Substitutions in a minibinder against a Schaalia methyl-accepting chemotaxis protein

The target was a methyl-accepting chemotaxis protein from Schaalia, possibly a single domain of it. All structures and binding outcomes here were computed, not measured.

Target sequence: MTDLIINGAALSRARNELSVSAEDLCALQVPDLGEMVLAAAPGSGMEVNYARVRDALMELTREAAARLVETADAIAAFESDMETTDAQIEGHGRGLLQSIGGER

Starting binder, 75 residues: MSEKEREELIKKLQKTGREIEQTDDPMDAVLIFIEGFADEPGLSDVAELVKEILEKIIDKELLPSPVNGSVPRRR

Predicted structure:
């Protein structure tokens, strides 16, 4: 993991870039390779094998998009925790002091 | 296309198709297609398109660094 300076603007930018990348992947048009191979050389008998390449490419695209969405969601959850922590940090001096006293 | 060229293309399609059939890894299936037809007239445009799609998938999956921007640098 690279050494990051964590701040809200950087996290929001990263989350947005991941979401945009996932959308771009979902919008990719994957050609019908089996049909293209059949048109180029009828009689090979391997059209199903090349349709499988299209399926493989679609699977890679789907998996990459899902991973990007999962990472963006994790960042959103962390951003929510940071926002809660920021509010708790301003009350944290009072709350920490209360916890120390209450734990007596 | 000459009949000889057609027969050679069919043989190449059969050979490469068997290689694709033998792999369970989607990445390997895509790479076998790209490498097999990069220089094949009539299919090199398709191989290049598939390569561009794969490169987009790889590029989009690289996490942008808030410090370094979004330049894809590694494989």
């Amino acid at each position: 993991m690279t050494d990051l300076i964590i701040n809200g603007a950087a996290l929001s930018r990263a989350r947005n870039e991941l979401s945009v990348s996932a959308e771009d992947l979902c919008a990719l048009q994957v050609p019908d390779l089996g049909e293209m191979v059949l048109a180029a050389a009828p009689g090979s008998g391997m059209e199903v094998n090349y349709a499988r390449v299209r399926d493989a490419l679609m699977e890679l695209t789907r998996e990459a998009a899902a991973r990007l969405v999962e990472t963006a969601d994790a960042i959103a959850a962390f951003e929510s925790d940071m926002e809660t922590t920021d509010a708790q940090i301003e009350g944290h001096g009072r709350g920490l002091l209360q916890s120390i006293g209450g734990e007596r | 296309m000459s009949e000889k060229e057609r027969e050679e293309l069919i043989k190449k399609l059969q050979k490469t198709g068997r290689e694709i059939e033998q792999t369970d890894d989607p990445m390997d299936a895509v790479l076998i297609f790209i490498e097999g037809f990069a220089d094949e007239p009539g299919l090199s445009d398709v191989a290049e398109l598939v390569k561009e799609i794969l490169e987009k998938i790889i590029d989009k999956e690289l996490l942008p660094s808030p410090v370094n921007g979004s330049v894809p640098r590694r494989r």

The starting design laid three helices against a largely helical surface. Helix 1 ran along target residues A41 to V53, helix 2 covered target Y50 to L60, and helix 3 reached from target M36 and L25 across to R67. Below, "position" always refers to the binder, and the baseline is the best design so far.

1. The first substitution was V to P at position 71, a loop residue with no steady target contact. Predicted affinity stayed about the same, and the baseline stood. The proline also made no lasting contact, though binder L43 lost its packing on target A40.

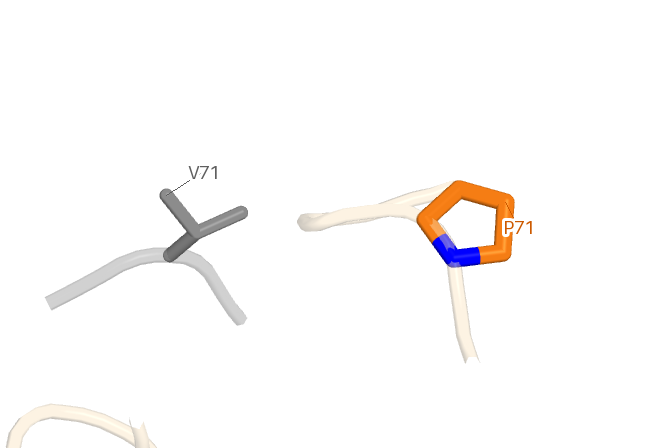
V to P at position 71, with the old binder laid onto the new pose and no target residue near enough to draw; close-ups show the old side chain gray, the new one orange and target residues blue. Each close-up shows one of several predicted models, with close polar atoms joined by dashes; the description keeps to bonds found in a majority of the models.

2. This trial combined R to M at position 6, F to I at position 37 and L to Y at position 54. R6 had hydrogen-bonded to the backbone of target P42, F37 had rested on target Y50, and L54 had grazed target L57 and L60. Computed binding went down sharply, and the variant was dropped. It gave no reliable pose, so the cause could not be traced.

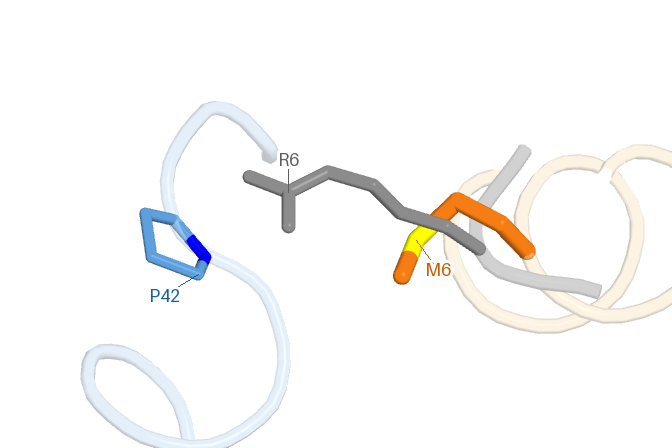
R to M at position 6 beside target P42, with the variant laid onto the earlier pose.

3. In helix 3, I to Q at position 53 replaced a side chain packed against target L57. The modelled interaction got stronger, and this became the baseline. Q53 still touched target L57, reached L28, and hydrogen-bonded to T61 and the L25 backbone. Its amide probably satisfied polar groups among these leucines, which isoleucine cannot do.

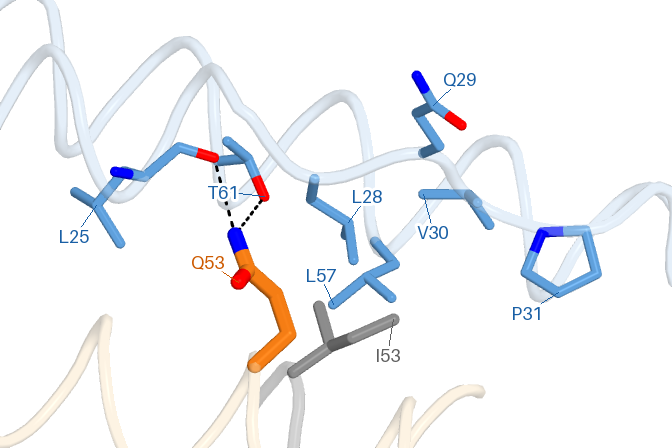
I to Q at position 53, with target L25, L28, L57 and T61 among the residues drawn.

4. Next came P to A at position 64, in helix 3, where the proline had no persistent contact. Computed binding held level, so the substitution was not kept. A64 only brushed target R67, L68 and T71.

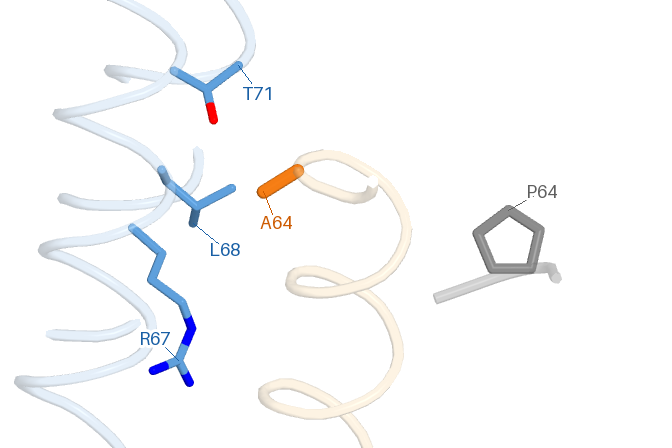
P to A at position 64 near target R67, L68 and T71, with the old binder laid onto the new pose.

5. I to T at position 34, in helix 2, was paired with P to A at position 64. Neither old residue had steadily touched the target. Predicted affinity was essentially unchanged, and the baseline remained. T34 stayed off the interface, while A64 packed on target L68 and made a backbone hydrogen bond to T71, without evident benefit.

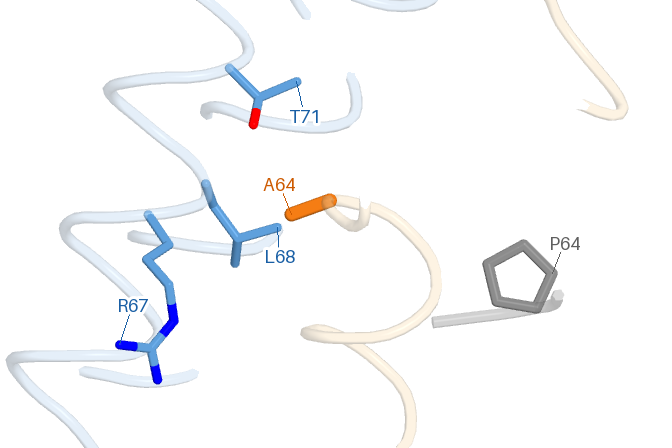
P to A at position 64 and target R67, L68 and T71, with the old binder overlaid on the new pose.

6. The substitutions were P to D at position 26, which lay against target A56 and L60, and I to V at position 57, which lay against target L60 and T61. The modelled interaction barely moved, and neither was retained. Both new residues kept the same partners, suggesting some latitude in side chain at these sites.

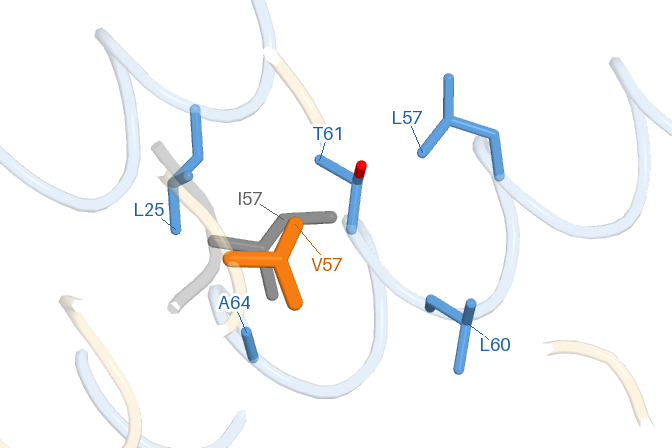
I to V at position 57 among target L25, L57, L60, T61 and A64.

7. This trial made F to M at position 37, G to V at position 42 and E to D at position 61. F37 had packed on target Y50, G42 had no steady partner, and E61 had packed on target A64. The variant was expected to be a stronger binder, and all three were carried forward. D61 formed a salt bridge with target R67, while M37 only grazed target Y50 and V42 only grazed A40. Binder T16 and L43 gained packing on target Y50 and M36, respectively. The charge pair may have helped, but no substitution was tested alone.

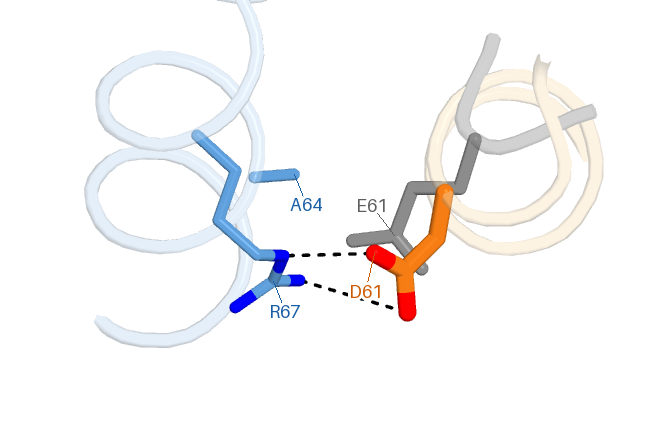
E to D at position 61 beside target A64 and R67.

8. Q to I at position 53 changed the residue that hydrogen-bonded to target T61 and the L25 backbone and packed on L28 and L57. Predicted affinity fell steeply, so Q53 stayed. Isoleucine kept only the contact with target L57. This single substitution supported the inference that the glutamine's reach and hydrogen bonding mattered.

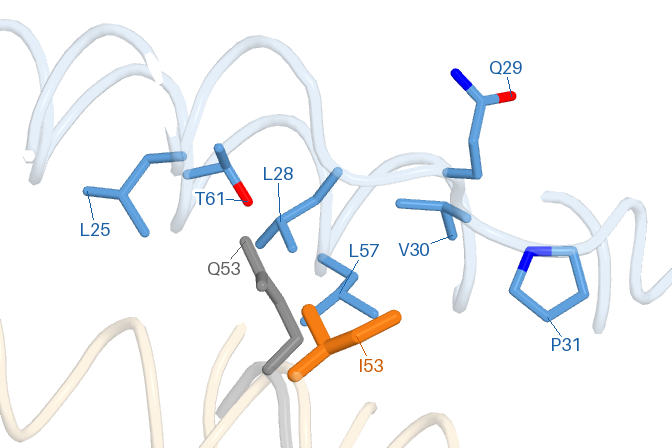
Q to I at position 53, with target L25, L28, L57 and T61 among its neighbours.

9. L to F at position 43, which touched target M36, was combined with P to A at position 64, which had no steady contact. The pair was predicted to strengthen binding and entered the baseline. F43 covered target M36 and V37. A64 packed on target R67 and L68 with a backbone hydrogen bond to T71, and binder K56 gained a salt bridge with target D24. Since the alanine had made little difference earlier, the larger ring on a hydrophobic patch was the likelier cause, though it was never isolated.

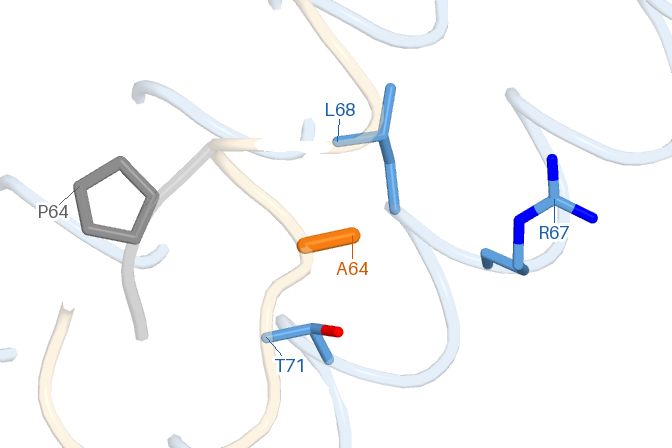
P to A at position 64 against target R67, L68 and T71, with the old binder laid onto the new pose.

10. The substitutions were Q to F at position 14, F to W at position 33 and F to I at position 43. Q14 had hydrogen-bonded to the target S44 backbone and touched M46. F33 had packed on target L33, Y50 and V53, and F43 on target M36 and V37. The modelled interaction got much weaker, and the baseline stood. No dependable pose emerged. A lost hydrogen bond, crowding by tryptophan or reduced packing could each have contributed.

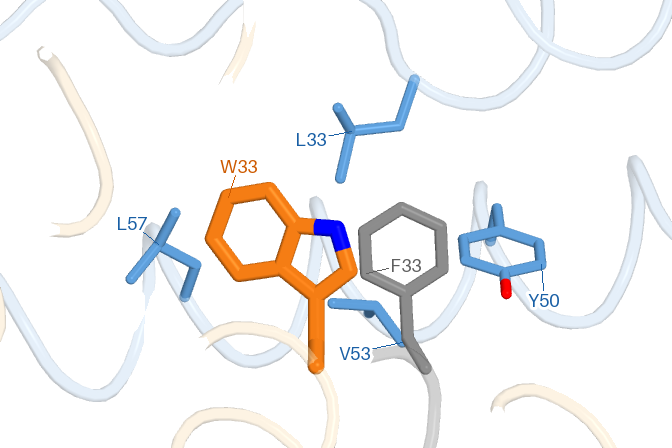
F to W at position 33 among target L33, Y50, V53 and L57.

11. M to F at position 27 and L to E at position 49 changed residues resting on target L60 and L28, respectively. Computed binding was about level, and both were set aside. F27 stayed on target L60, and E49 lay against P31. Binder Q53 traded its usual hydrogen bonds for one to the target Q29 backbone, suggesting that its polar partner could vary.

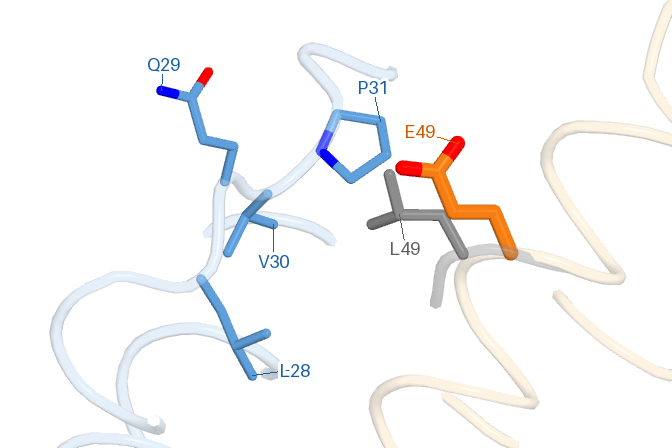
L to E at position 49 beside target L28, Q29, V30 and P31.

12. This trial combined K to A at position 12, G to L at position 17 and Q to L at position 53. K12 had skimmed target Y50, G17 had made backbone hydrogen bonds to target N49 and Y50, and Q53 had bridged target L25 and T61. The set was predicted to weaken binding greatly and was discarded. Without a credible pose, the reason was uncertain. Leucine lacks the amide at position 53 and might also have crowded the close approach at position 17.

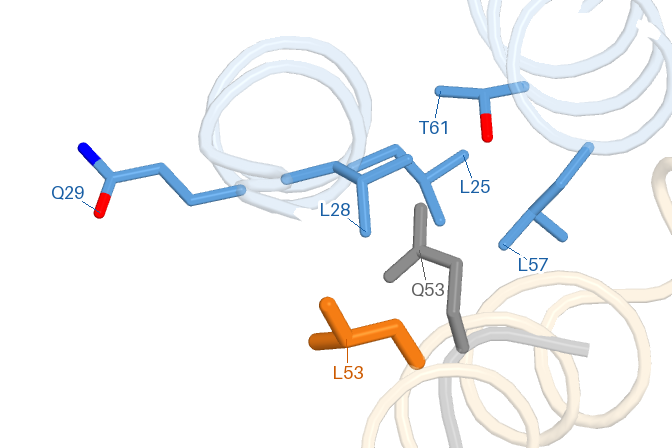
Q to L at position 53 near target L25, L28, Q29, L57 and T61, with the variant laid onto the earlier pose.

13. K to E at position 4 accompanied P to L at position 26 and I to V at position 57. K4 had no steady contact, P26 had touched target A56 and L60, and I57 had touched target L60 and T61. Predicted affinity hardly shifted, leaving the baseline in place. E4 remained clear of the target, L26 added target E59, and V57 kept the same partners. Binder K56 lost its salt bridge to target D24, which therefore seemed dispensable.

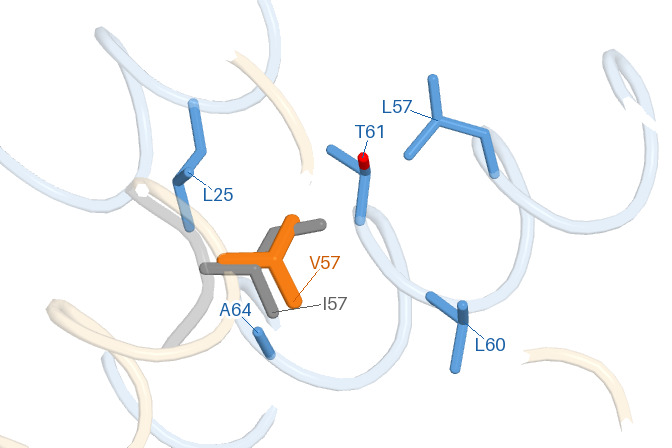
I to V at position 57, with target L25, L57, L60, T61 and A64.

14. The substitutions were I to W at position 20, Q to I at position 53 and D to E at position 61. I20 had packed on target N49, Y50 and V53, Q53 had bonded to target L25 and T61, and D61 had paired with target R67. Computed binding went far down, and none was kept. W20 retained its contacts and added packing on target R52, but I53 barely reached the target and E61 touched target A64 without the salt bridge. Losing Q53 might alone explain the result, as in trial 8.

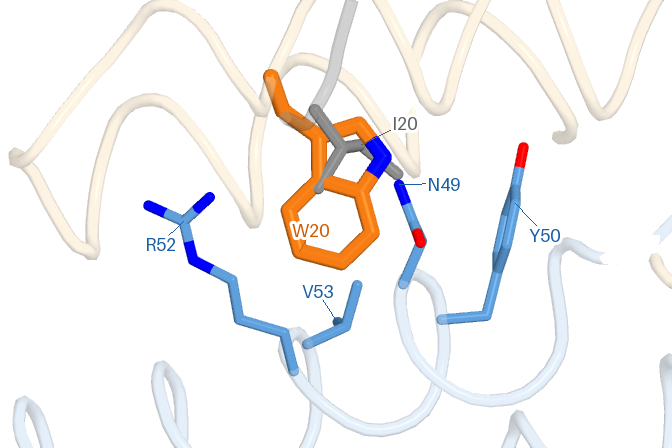
I to W at position 20 against target N49, Y50, R52 and V53.

15. V to T at position 46, which sat on target P31, L33 and M36, came with P to L at position 72, a loop residue lacking steady contact. The variant was expected to bind about as well as the baseline and was not adopted. T46 kept target P31 and M36, probably because threonine resembles valine in shape. L72 found no lasting partner.

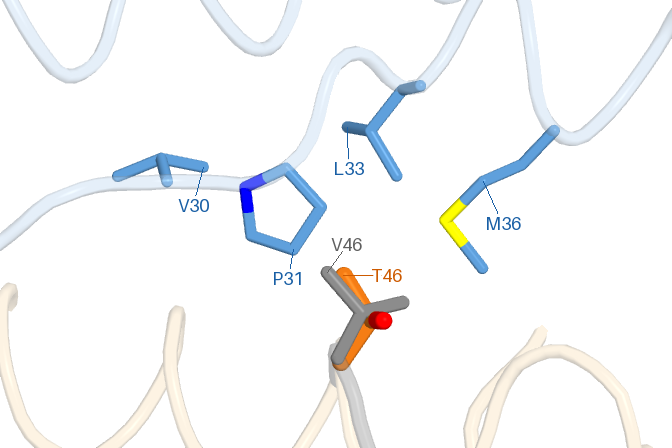
V to T at position 46 near target V30, P31, L33 and M36.

16. P to L at position 26, on target A56 and L60, was joined by K to F at position 56, which had a salt bridge to target D24. The modelled interaction was much the same, so the baseline held. L26 again reached target E59, and F56 lay on target D24 and L25, perhaps replacing the charge pair with packing.

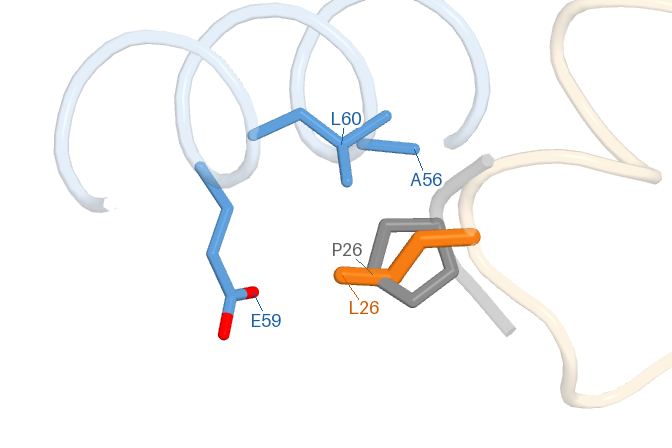
P to L at position 26 beside target A56, E59 and L60.

17. Q to S at position 14 and Q to F at position 53 replaced glutamines that hydrogen-bonded to the target, the first at the S44 backbone and the second at T61 and the L25 backbone. Predicted affinity fell a long way, and the variant was rejected. S14 barely met target M46, and F53 packed on target L25 and L28 without hydrogen bonding. Hydrophobic bulk apparently did not compensate for the lost polar contacts, though the two effects could not be separated.

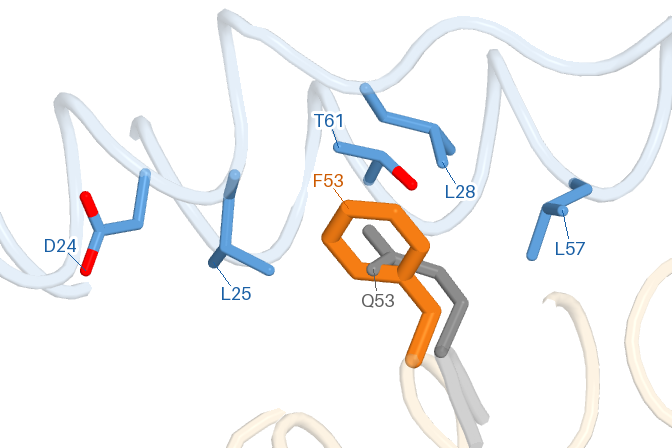
Q to F at position 53 among target D24, L25, L28, L57 and T61.

The best design was the one from trial 9, carrying M37, V42, F43, Q53, D61 and A64. It was expected to be a far stronger binder than the start, and its interface was predicted with confidence.

Final sequence: MSEKEREELIKKLQKTGREIEQTDDPMDAVLIFIEGMADEPVFSDVAELVKEQLEKIIDKDLLASPVNGSVPRRR

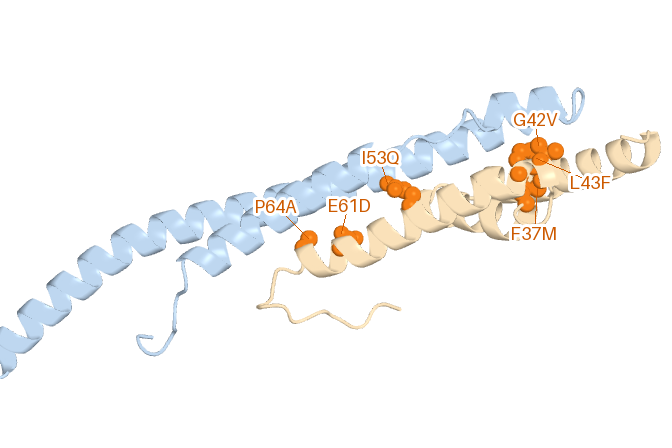
The final complex, with the target pale blue, the binder pale orange and the side chains that differ from the start as orange spheres.

The predictions most clearly favored glutamine at position 53, offering hydrogen bonds among the leucines near target L25 and T61. They also favored, though only in combinations, a phenylalanine at position 43 over target M36 and V37 and a short acid at position 61 facing target R67. Binder L13, I20, V30 and F33 provided hydrophobic cover from target Y50 to L57, while Q14 and G17 held helix 1 close through hydrogen bonds to the target. Positions 26, 27, 46, 49, 56 and 57 tolerated the alternatives tried. The main thing to avoid was a hydrophobic residue at position 53, since every variant that replaced the glutamine with one had much weaker predicted binding. Replacing Q14 or enlarging G17 or F33 also looked risky, although none of those changes was tested alone.